# Designing an antibody Fv against UPF0434 protein DPQ33_05315

The target was UPF0434 protein DPQ33_05315 from Oceanidesulfovibrio indonesiensis: MAIDKELLDILVSPKTKAPVTLTEDGEGLYCEQEKMVYPIRDDIPIMLVEEAIPFDEWQRGKRQAIKPGKV

The starting Fv, with its heavy chain (HC) and light chain (LC) each numbered sequentially, was: VH: QVQLQQPGAELVKPGASVKLSCKASGYTFDDYSMHWVKQRPGRGLEWIGRITPGSGRTKYNEKFKSKATLTVDKPSSTAYMQLSSLTSEDSAVYYCARGYDVATGLMDYWGQGTTVTVSS VL: QAVVTQESALTTSPGETVTLTCRSSTGAVTTLNYANWVQEKPDHLFTGLIGGTSKRMPGVPARFSGSLIGNKAALTITGAQTEDEAIYFCALLINGVRVFGGGTKLTVL

Modelled complex:
Amino acid sequence: MAIDKELLDILVSPKTKAPVTLTEDGEGLYCEQEKMVYPIRDDIPIMLVEEAIPFDEWQRGKRQAIKPGKV
Amino acid sequence: QVQLQQPGAELVKPGASVKLSCKASGYTFDDYSMHWVKQRPGRGLEWIGRITPGSGRTKYNEKFKSKATLTVDKPSSTAYMQLSSLTSEDSAVYYCARGYDVATGLMDYWGQGTTVTVSS
Amino acid sequence: QAVVTQESALTTSPGETVTLTCRSSTGAVTTLNYANWVQEKPDHLFTGLIGGTSKRMPGVPARFSGSLIGNKAALTITGAQTEDEAIYFCALLINGVRVFGGGTKLTVL
């Protein structure tokens, strides 16, 4: 599977507008400035601040953010 | 000091299976992926696949999908690769290598390899 | 089936600049191929030098740099030293699979 290269070139963090790059595993968009990964689900970039996952947690295999206030 | 310890050699018979170990030390095992690479003389290096110890997620080179099975034992910080239905084509040196991160894709530290010899 | 091609051998001298290249049979090498450079010294001593095209591993000497040149990945050694004599492998991510080149034997005389 592949994300459109032209789309990858225009995507930025929804929080800071900093550049993002595709991860080597192809499953997320990494913002080095934020140290956060925005997941790609079913070939759709999930560019939402609340869905972002810290890079170190991503490295451990985390793919779902823990949302505040959820019980 | 990062170290990946592998047994030096395994002698196995055709048709059997072997489980190769890679014991990691000097770093937090769950923070890095583990890759496996095959080297035959004069044939260069072939990437077999990787495993993420924290989740158990794997990715295989399709060429090796029916040959190799990657697992980990987190308490002992040990990665394993099982090779099944061995033939002479499986005689090679097998390395484990730590995956640094998904931003670089780099295999930074390597074990010294296990030489697998398949003979009757 | 993707093939990654490297020079089989290069010879340089201490203090000289040498560039090793890494070409893909499937097209131009880009940052999406996550070019890796790995050094092999005698007795199967492998060390990762550069990943993500140009990111140097901590502890790797600054004389090693990675880049894209033309349609290839490149490893440049600026001011080669005798200890740099080794085999250098590149690996490219192509269609989800890591593909190694055949390796370049670098001789430093």
């Amino acid at each position: 599977m592949a994300i459109d290269k032209e789309l990858l070139d225009i995507l930025v963090s929804p929080k800071t507008k900093a550049p993002v790059t595709l991860t080597e595993d192809g499953e997320g968009l990494y913002c080095e400035q934020e140290k956060m990964v925005y997941p790609i689900r079913d070939d759709i970039p999930i560019m939402l601040v609340e869905e972002a996952i810290p890079f170190d947690e991503w490295q451990r295999g985390k793919r779902q953010a823990i949302k505040p206030g959820k019980v | 000091q990062v170290q990946l310890q592998q047994p030096g050699a395994e002698l196995v018979k055709p048709g059997a299976s072997v489980k190769l170990s890679c014991k990691a030390s000097g770093y937090t095992f769950d923070d890095y992926s583990m890759h496996w690479v095959k080297q035959r003389p004069g044939r260069g290096l072939e990437w077999i696949g990787r495993i993420t110890p924290g989740s158990g997620r794997t990715k295989y080179n399709e060429k090796f999908k029916s040959k190799a099975t990657l697992t980990v034992d987190k308490p002992s910080s040990t990665a394993y690769m099982q090779l099944s239905s061995l033939t002479s084509e499986d005689s090679a040196v097998y390395y484990c290598a730590r995956g640094y991160d998904v931003a670089t894709g780099l295999m930074d530290y390597w074990g010294q390899g296990t030489t697998v010899t398949v003979s009757s | 089936q993707a093939v990654v091609t490297q020079e089989s051998a290069l010879t340089t001298s201490p203090g000289e600049t040498v560039t090793l290249t890494c070409r893909s049979s499937t097209g131009a090498v880009t940052t999406l191929n996550y070019a890796n450079w790995v050094q092999e010294k005698p007795d199967h001593l492998f060390t990762g030098l550069i990943g993500g095209t140009s990111k140097r591993m901590p502890g790797v000497p600054a004389r090693f740099s990675g880049s894209l040149i033309g349609n290839k990945a490149a490893l440049t050694i600026t001011g080669a030293q005798t200890e740099d004599e080794a085999i250098y492998f590149c690996a490219l991510l192509i269609n989800g699979v890591r593909v190694f080149g055949g390796g370049t034997k670098l001789t430093v005389l």

Every structure and effect described here was predicted by computation, not measured.

## CDR-H3 and CDR-L3

In silico, the affinity of the HC V102A + LC L93D mutant fell far below that of the starting design, which served as the baseline. HC V102 in CDR-H3 had rested against target T23, D25 and F55, and LC L93 in CDR-L3 against target E24. The mutant could not be placed reliably on the target. Alanine may have left a gap, or aspartate may have repelled E24, but the two effects could not be separated. Neither substitution was kept.

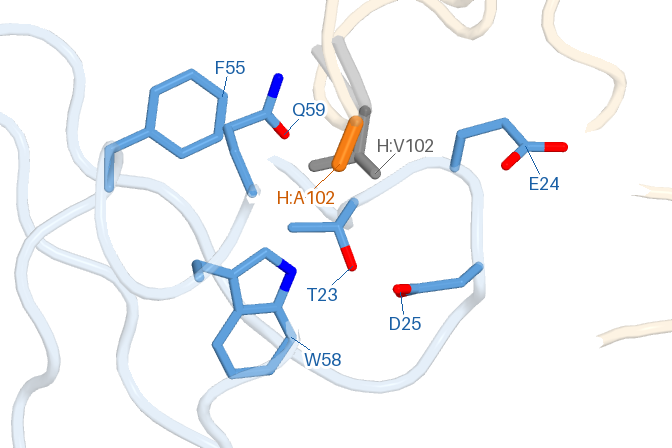
HC V102A is shown with target T23, E24, F55 and Q59, with the old side chain in gray, the new one in orange and target residues in blue. Each close-up shows one of several predicted models, with close polar atoms joined by dashes; the description keeps to bonds found in a majority of the models.

## CDR-H2 and CDR-H1

HC S55W seemed, in the prediction, to hurt binding. This CDR-H2 serine had made a backbone-to-backbone hydrogen bond with target R60 and touched G61. Tryptophan preserved both and added packing against target R60 and K62. The contacts therefore did not explain the decline, and the serine stayed.

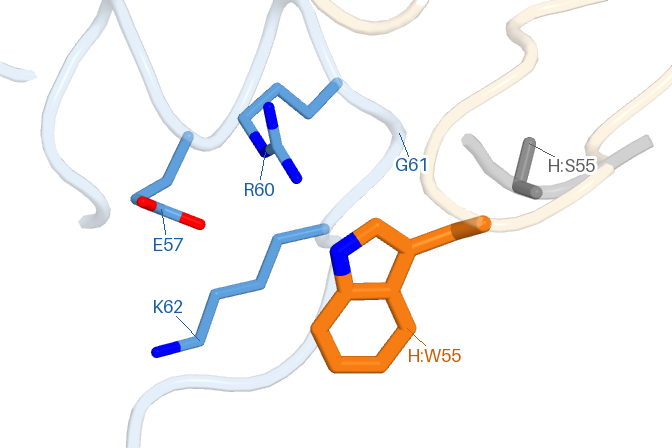
HC S55W is shown with target E57, R60, G61 and K62.

Once HC T52D was introduced, binding was expected to drop sharply from the baseline. The threonine, also in CDR-H2, had lain against target R60. An acid beside an arginine can look attractive, but no dependable complex emerged. One possible reason was the cost of stripping water from a carboxylate that was poorly placed to pair. The substitution was discarded.

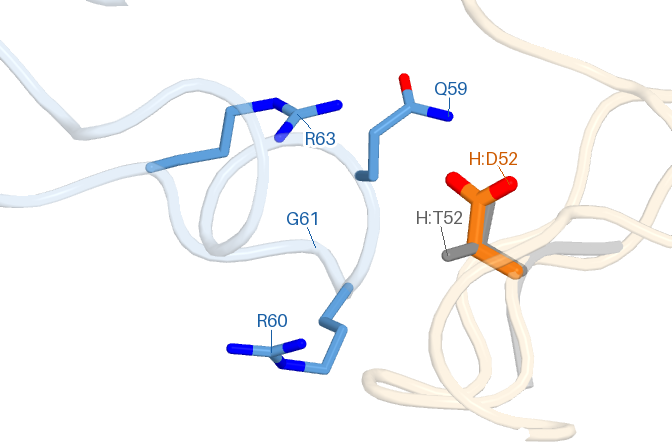
HC T52D is shown with target Q59, R60, G61 and R63.

For HC D31R, we expected stronger binding than the baseline's. In CDR-H1, the aspartate had formed a salt bridge with target R60, whereas arginine paired with target D56. With both charges on offer in this target helix, a charge reversal could switch partners, and the longer side chain may have reached its partner more comfortably. Although LC L32 lost contact with target K5, the mutant became the baseline.

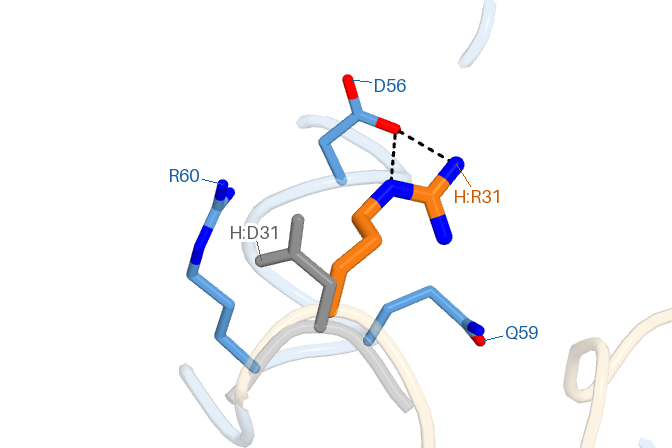
HC D31R is shown with target D56, Q59 and R60.

## CDR-L1 and the heavy-chain loops

The computed affinity of HC T52Q + LC Y34E declined steeply relative to the baseline. HC T52 had only grazed target Q59, R60 and G61. LC Y34, in CDR-L1, had hydrogen-bonded to the backbone of target L22 and T23 while covering T23 and E24. The mutant's binding arrangement was uncertain. Trading a ring for an acid beside target E24 was a plausible cause, though the longer glutamine could also have contributed. Both were dropped.

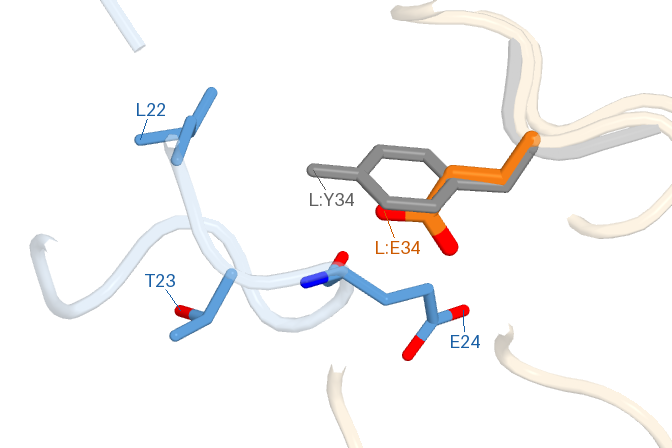
LC Y34E is shown with target L22, T23 and E24, with the mutant laid onto the earlier design's pose.

LC T30D + LC Y34F appeared to help predicted binding. Within CDR-L1, T30 had lacked a steady partner, and the new aspartate formed a salt bridge with target K5, which LC L32 also touched again. Phenylalanine gave up the tyrosine's hydrogen bonds but still covered target T23 and E24. The new charge pair may have driven the gain, but neither substitution was tested alone. Both entered the baseline alongside HC D31R.

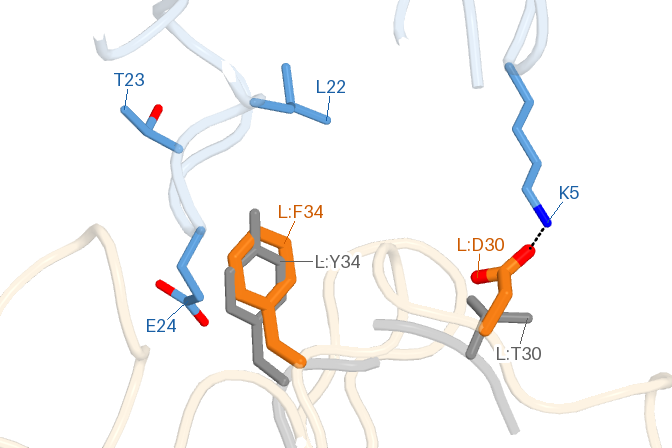
LC T30D + LC Y34F is shown with target K5, L22, T23 and E24.

With HC D30S in place, binding was expected to stay about level with the baseline. The salt bridge from this CDR-H1 position to target R60 became a hydrogen bond, suggesting that a neutral polar partner served about as well as a charged one. The baseline kept its aspartate.

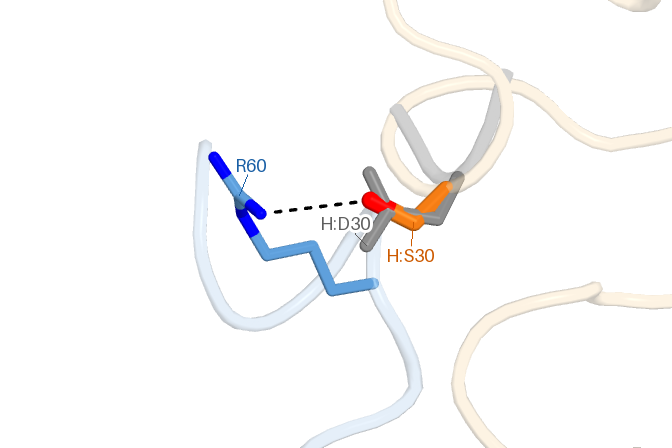
HC D30S is shown with target R60.

For LC F34I, we expected weaker binding than the baseline's. Phenylalanine had spanned target T23 and E24, but isoleucine reached only E24. A branched aliphatic group apparently covered this loop less well than a flat ring. A salt bridge appeared between LC K55 and target E32 without making up the difference, and LC F34 was retained.

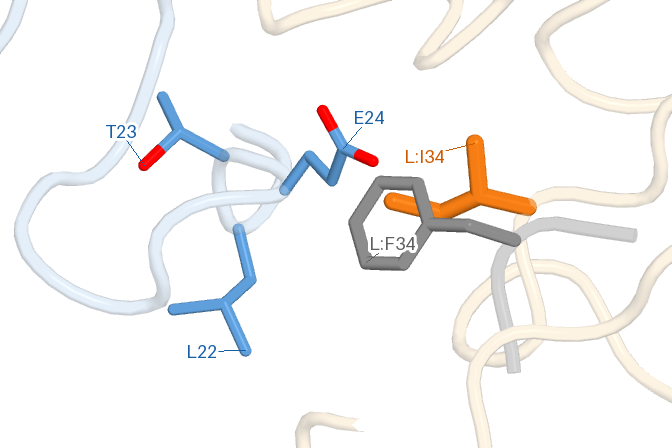
LC F34I is shown with target L22, T23 and E24.

In silico, the affinity of HC R50N was roughly on par with the baseline. This CDR-H2 arginine had paired with target E24 and leaned on D25. Asparagine made no lasting contact, and HC S55 also lost its packing against target G61. The salt bridge seemed to add little here, perhaps because LC R98 also offered E24 a positive partner. The baseline was unchanged.

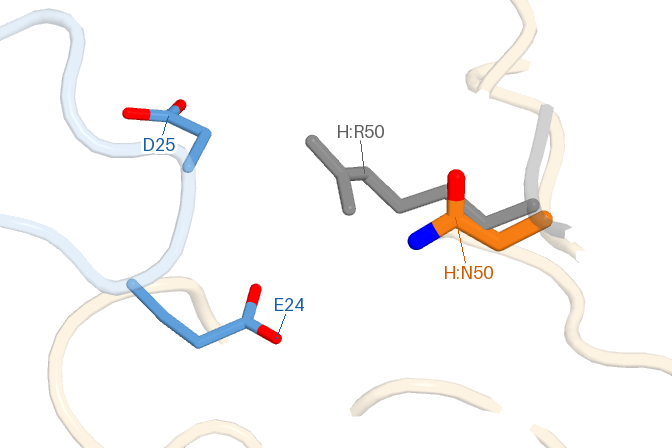
HC R50N is shown with target E24 and D25.

HC V102T looked beneficial for modelled binding. Threonine is about the size of valine but has a hydroxyl in place of one methyl group. At this CDR-H3 position, the backbone kept its hydrogen bonds to target E24 and Q59, and the side chain added its own to Q59. Packing shifted from target T23, D25 and F55 to T23, W58 and Q59.

HC R31 and HC D101 also settled against target Q59, and R31 moved clear of the like-charged target R60, while HC S55 lost its backbone bond to R60. The hydroxyl probably helped by satisfying the glutamine's amide without adding bulk. This mutant became the baseline.

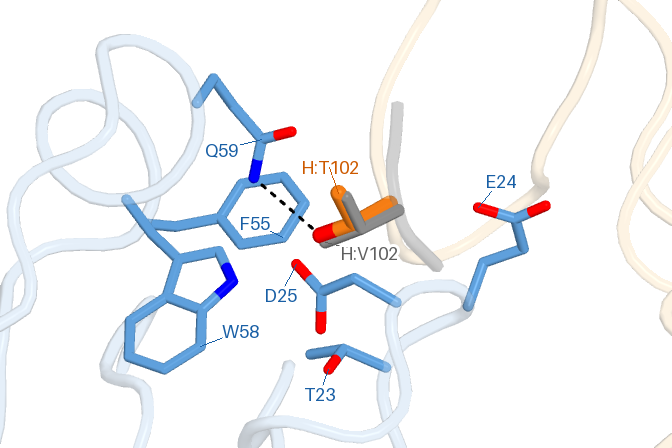
HC V102T is shown with target T23, E24, D25, F55, W58 and Q59.

## The loops around CDR-H3

Once HC S55G + HC R57T was introduced, binding was expected to decrease. In CDR-H2, S55 had been making only glancing contact, and glycine restored the backbone bond to target R60. HC R57 had formed a salt bridge with target E27, despite lying near the positive R63, whereas threonine found no regular partner. HC D101 also slipped off target Q59. Losing the E27 pair may have outweighed any relief from repulsion, although glycine's share was unknown. Neither was carried forward.

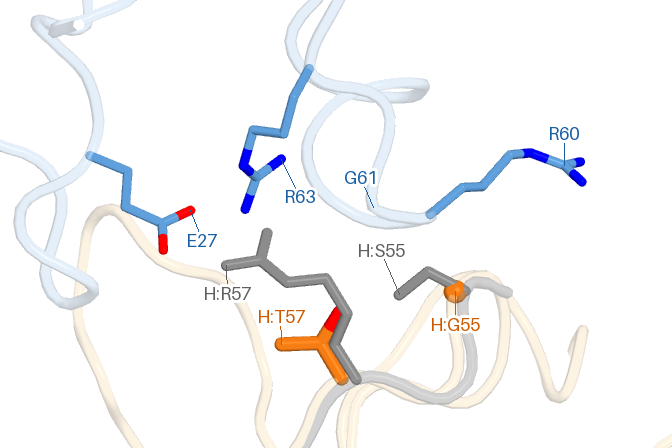
HC S55G + HC R57T is shown with target E27, R60, G61 and R63.

For LC F34R, we expected far weaker binding than the baseline's. Arginine hydrogen-bonded to the backbone of target L22, but it lost the ring's packing against T23 and E24 and formed no salt bridge with E24. Elsewhere, HC R50 parted from target E24, and HC R31 lost packing against target D56 and Q59 as it neared R60. The result again suggested that this site needed a ring more than a complementary charge, and phenylalanine stayed.

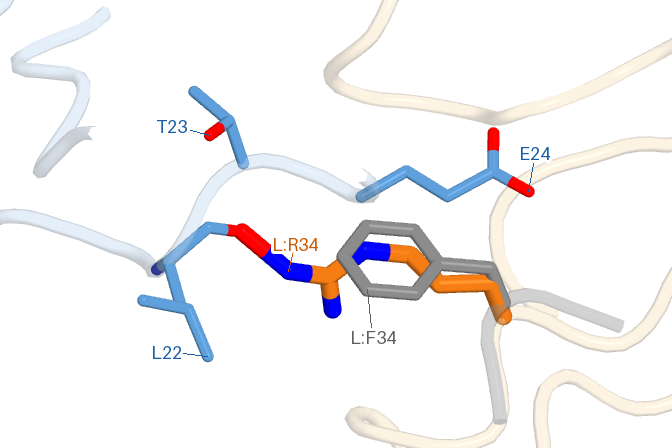
LC F34R is shown with target L22, T23 and E24.

The computed affinity of HC R31N declined relative to the baseline. Arginine had lain along target D56 and Q59 and paired with D56, while the shorter, neutral asparagine hydrogen-bonded to R60. CDR-H2 regained contacts with target R60 and G61, but HC T102 lost its packing against Q59. Both reach and positive charge seemed useful here, and the arginine remained.

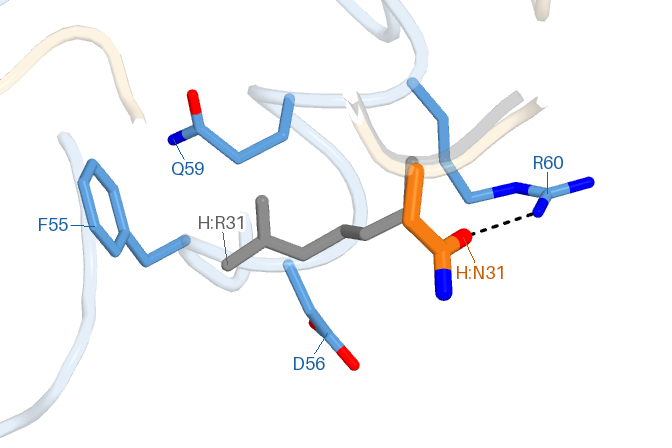
HC R31N is shown with target F55, D56, Q59 and R60.

LC K55H seemed to hurt predicted binding. This CDR-L2 lysine had merely brushed target E32, and histidine made no consistent contact, so the local contacts explained little. A loose electrostatic attraction may have been lost. Alternatively, shifts elsewhere may have mattered, since HC R31 and HC D101 left target Q59 and R31 approached target R60. The lysine was kept.

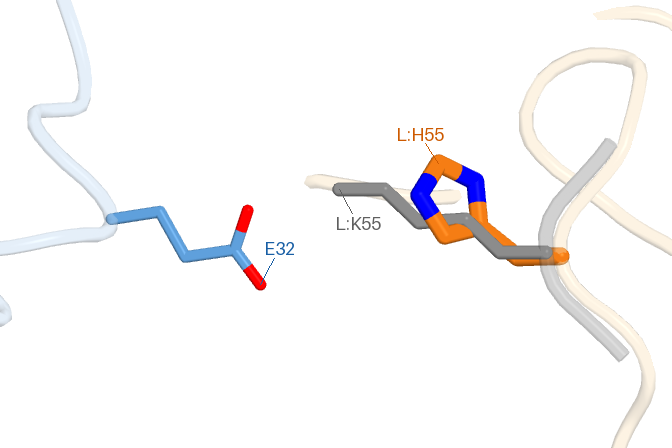
LC K55H is shown with target E32.

With HC R31Y + HC R57Q in place, binding was expected to fall below the baseline. Tyrosine still lay along target D56 and Q59, but offered D56 a hydrogen bond in place of a salt bridge. Glutamine did not engage target E27, and CDR-H3 lost some packing against target T23 and Q59. Either missing charge pair could have contributed, and the mutant was set aside.

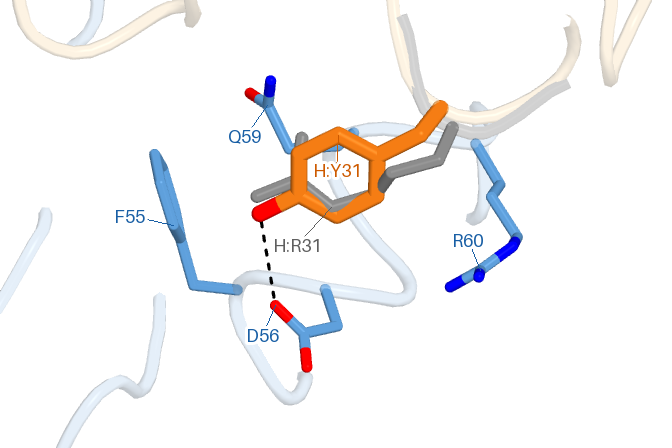
HC R31Y is shown with target F55, D56, Q59 and R60.

For HC R57Y, we expected much weaker binding than the baseline's. The salt bridge to target E27 became a hydrogen bond, and packing was lost between HC R31 and target D56, HC D101 and target Q59, and HC T102 and target T23. Charge was probably only part of the cause, because the mutants carrying threonine or glutamine here had suffered less. The bulky ring may also have disturbed the wider fit. Arginine stayed.

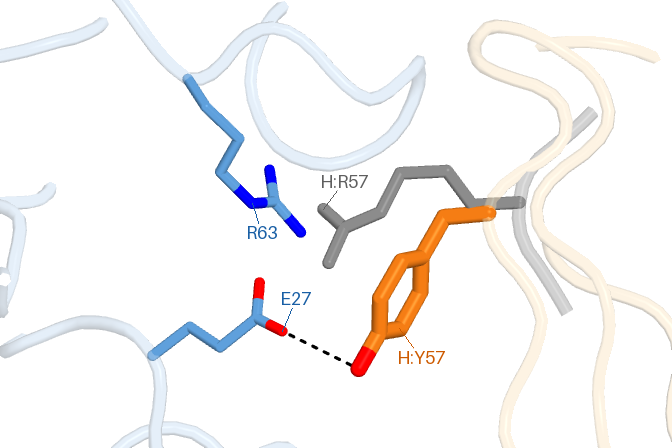
HC R57Y is shown with target E27 and R63.

## The faces toward target L22 and F55

In silico, the affinity of HC R50N + LC L32I fell far below the baseline. Asparagine again gave up the salt bridge to target E24. In CDR-L1, L32 had nestled against target L8 and L22, while isoleucine only skimmed M1. CDR-H3 lost packing against target Q59, although LC K55 paired with target E32. Because HC R50N alone had been about neutral, suspicion fell on isoleucine, which branches closer to the backbone than leucine. That earlier mutant lacked HC V102T, however, so the inference was tentative. Neither substitution was adopted.

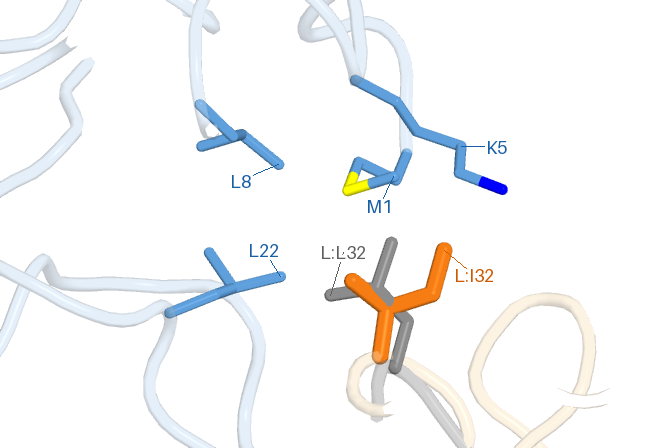
LC L32I is shown with target M1, K5, L8 and L22.

HC D101R + LC F34Y appeared to damage predicted binding severely. HC D101 in CDR-H3 had sat against target F55 and Q59, and LC F34 against target T23 and E24. No trustworthy arrangement was found for the mutant. Tyrosine had been accommodated in earlier baselines, making the larger, oppositely charged arginine the likelier cause, though it was never tested alone. The baseline stood.

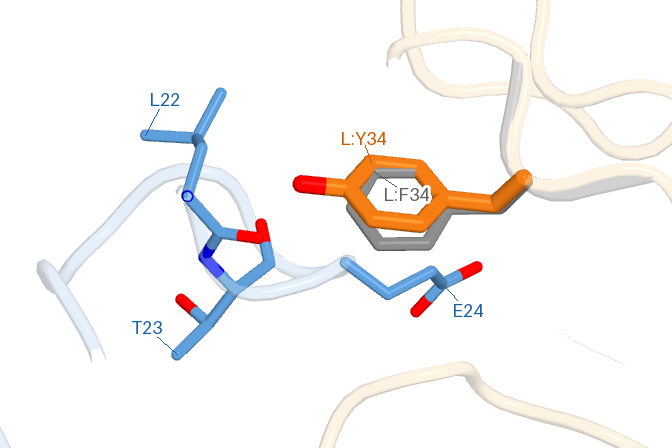
LC F34Y is shown with target L22, T23 and E24, with the mutant laid onto the earlier design's pose.

## The whole interface

The best design was HC D31R + HC V102T + LC T30D + LC Y34F. Its interface was modelled with confidence, and it was predicted to bind far better than the starting Fv.

Its sequence was: VH: QVQLQQPGAELVKPGASVKLSCKASGYTFDRYSMHWVKQRPGRGLEWIGRITPGSGRTKYNEKFKSKATLTVDKPSSTAYMQLSSLTSEDSAVYYCARGYDTATGLMDYWGQGTTVTVSS VL: QAVVTQESALTTSPGETVTLTCRSSTGAVDTLNFANWVQEKPDHLFTGLIGGTSKRMPGVPARFSGSLIGNKAALTITGAQTEDEAIYFCALLINGVRVFGGGTKLTVL

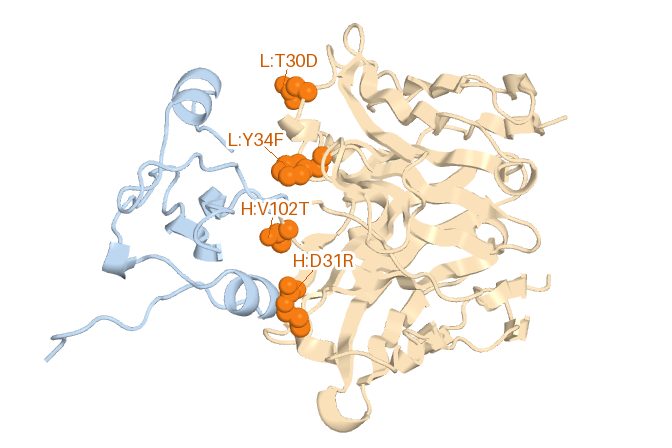
The final complex is shown with the target in pale blue, the binder in pale orange and the side chains that differ from the start as orange spheres.

The predictions favored a CDR-H3 that bridged the target's T23–E24 loop and its helix around F55 and Q59. Threonine suited HC 102, combining compact packing with a hydrogen bond to target Q59, and was flanked by HC D101 and HC A103. On the light chain, they favored an aromatic ring at LC 34 over target T23 and E24 and, less certainly, leucine at LC 32 against target L8 and L22. LC L93 and LC R98 also met target E24, though their individual worth was untested.

Around this core, the predictions favored arginine at HC 31 for target D56, arginine at HC 57 for target E27, and lysine over histidine at LC 55. Aspartate at LC 30, facing target K5, was favored together with LC F34. The salt bridges from HC D30 and HC R50 seemed more dispensable.

The predictions disfavored isoleucine or arginine in place of the LC 34 ring, neutral residues at HC 31 or HC 57, aspartate at HC 52 and tryptophan at HC 55. Paired substitutions also cast doubt on arginine at HC 101, alanine at HC 102 and acids facing target E24. Neither extra contact nor a nearby opposite charge was enough by itself: the favored designs gained a well-placed polar partner while staying packed against the target's loop and helix.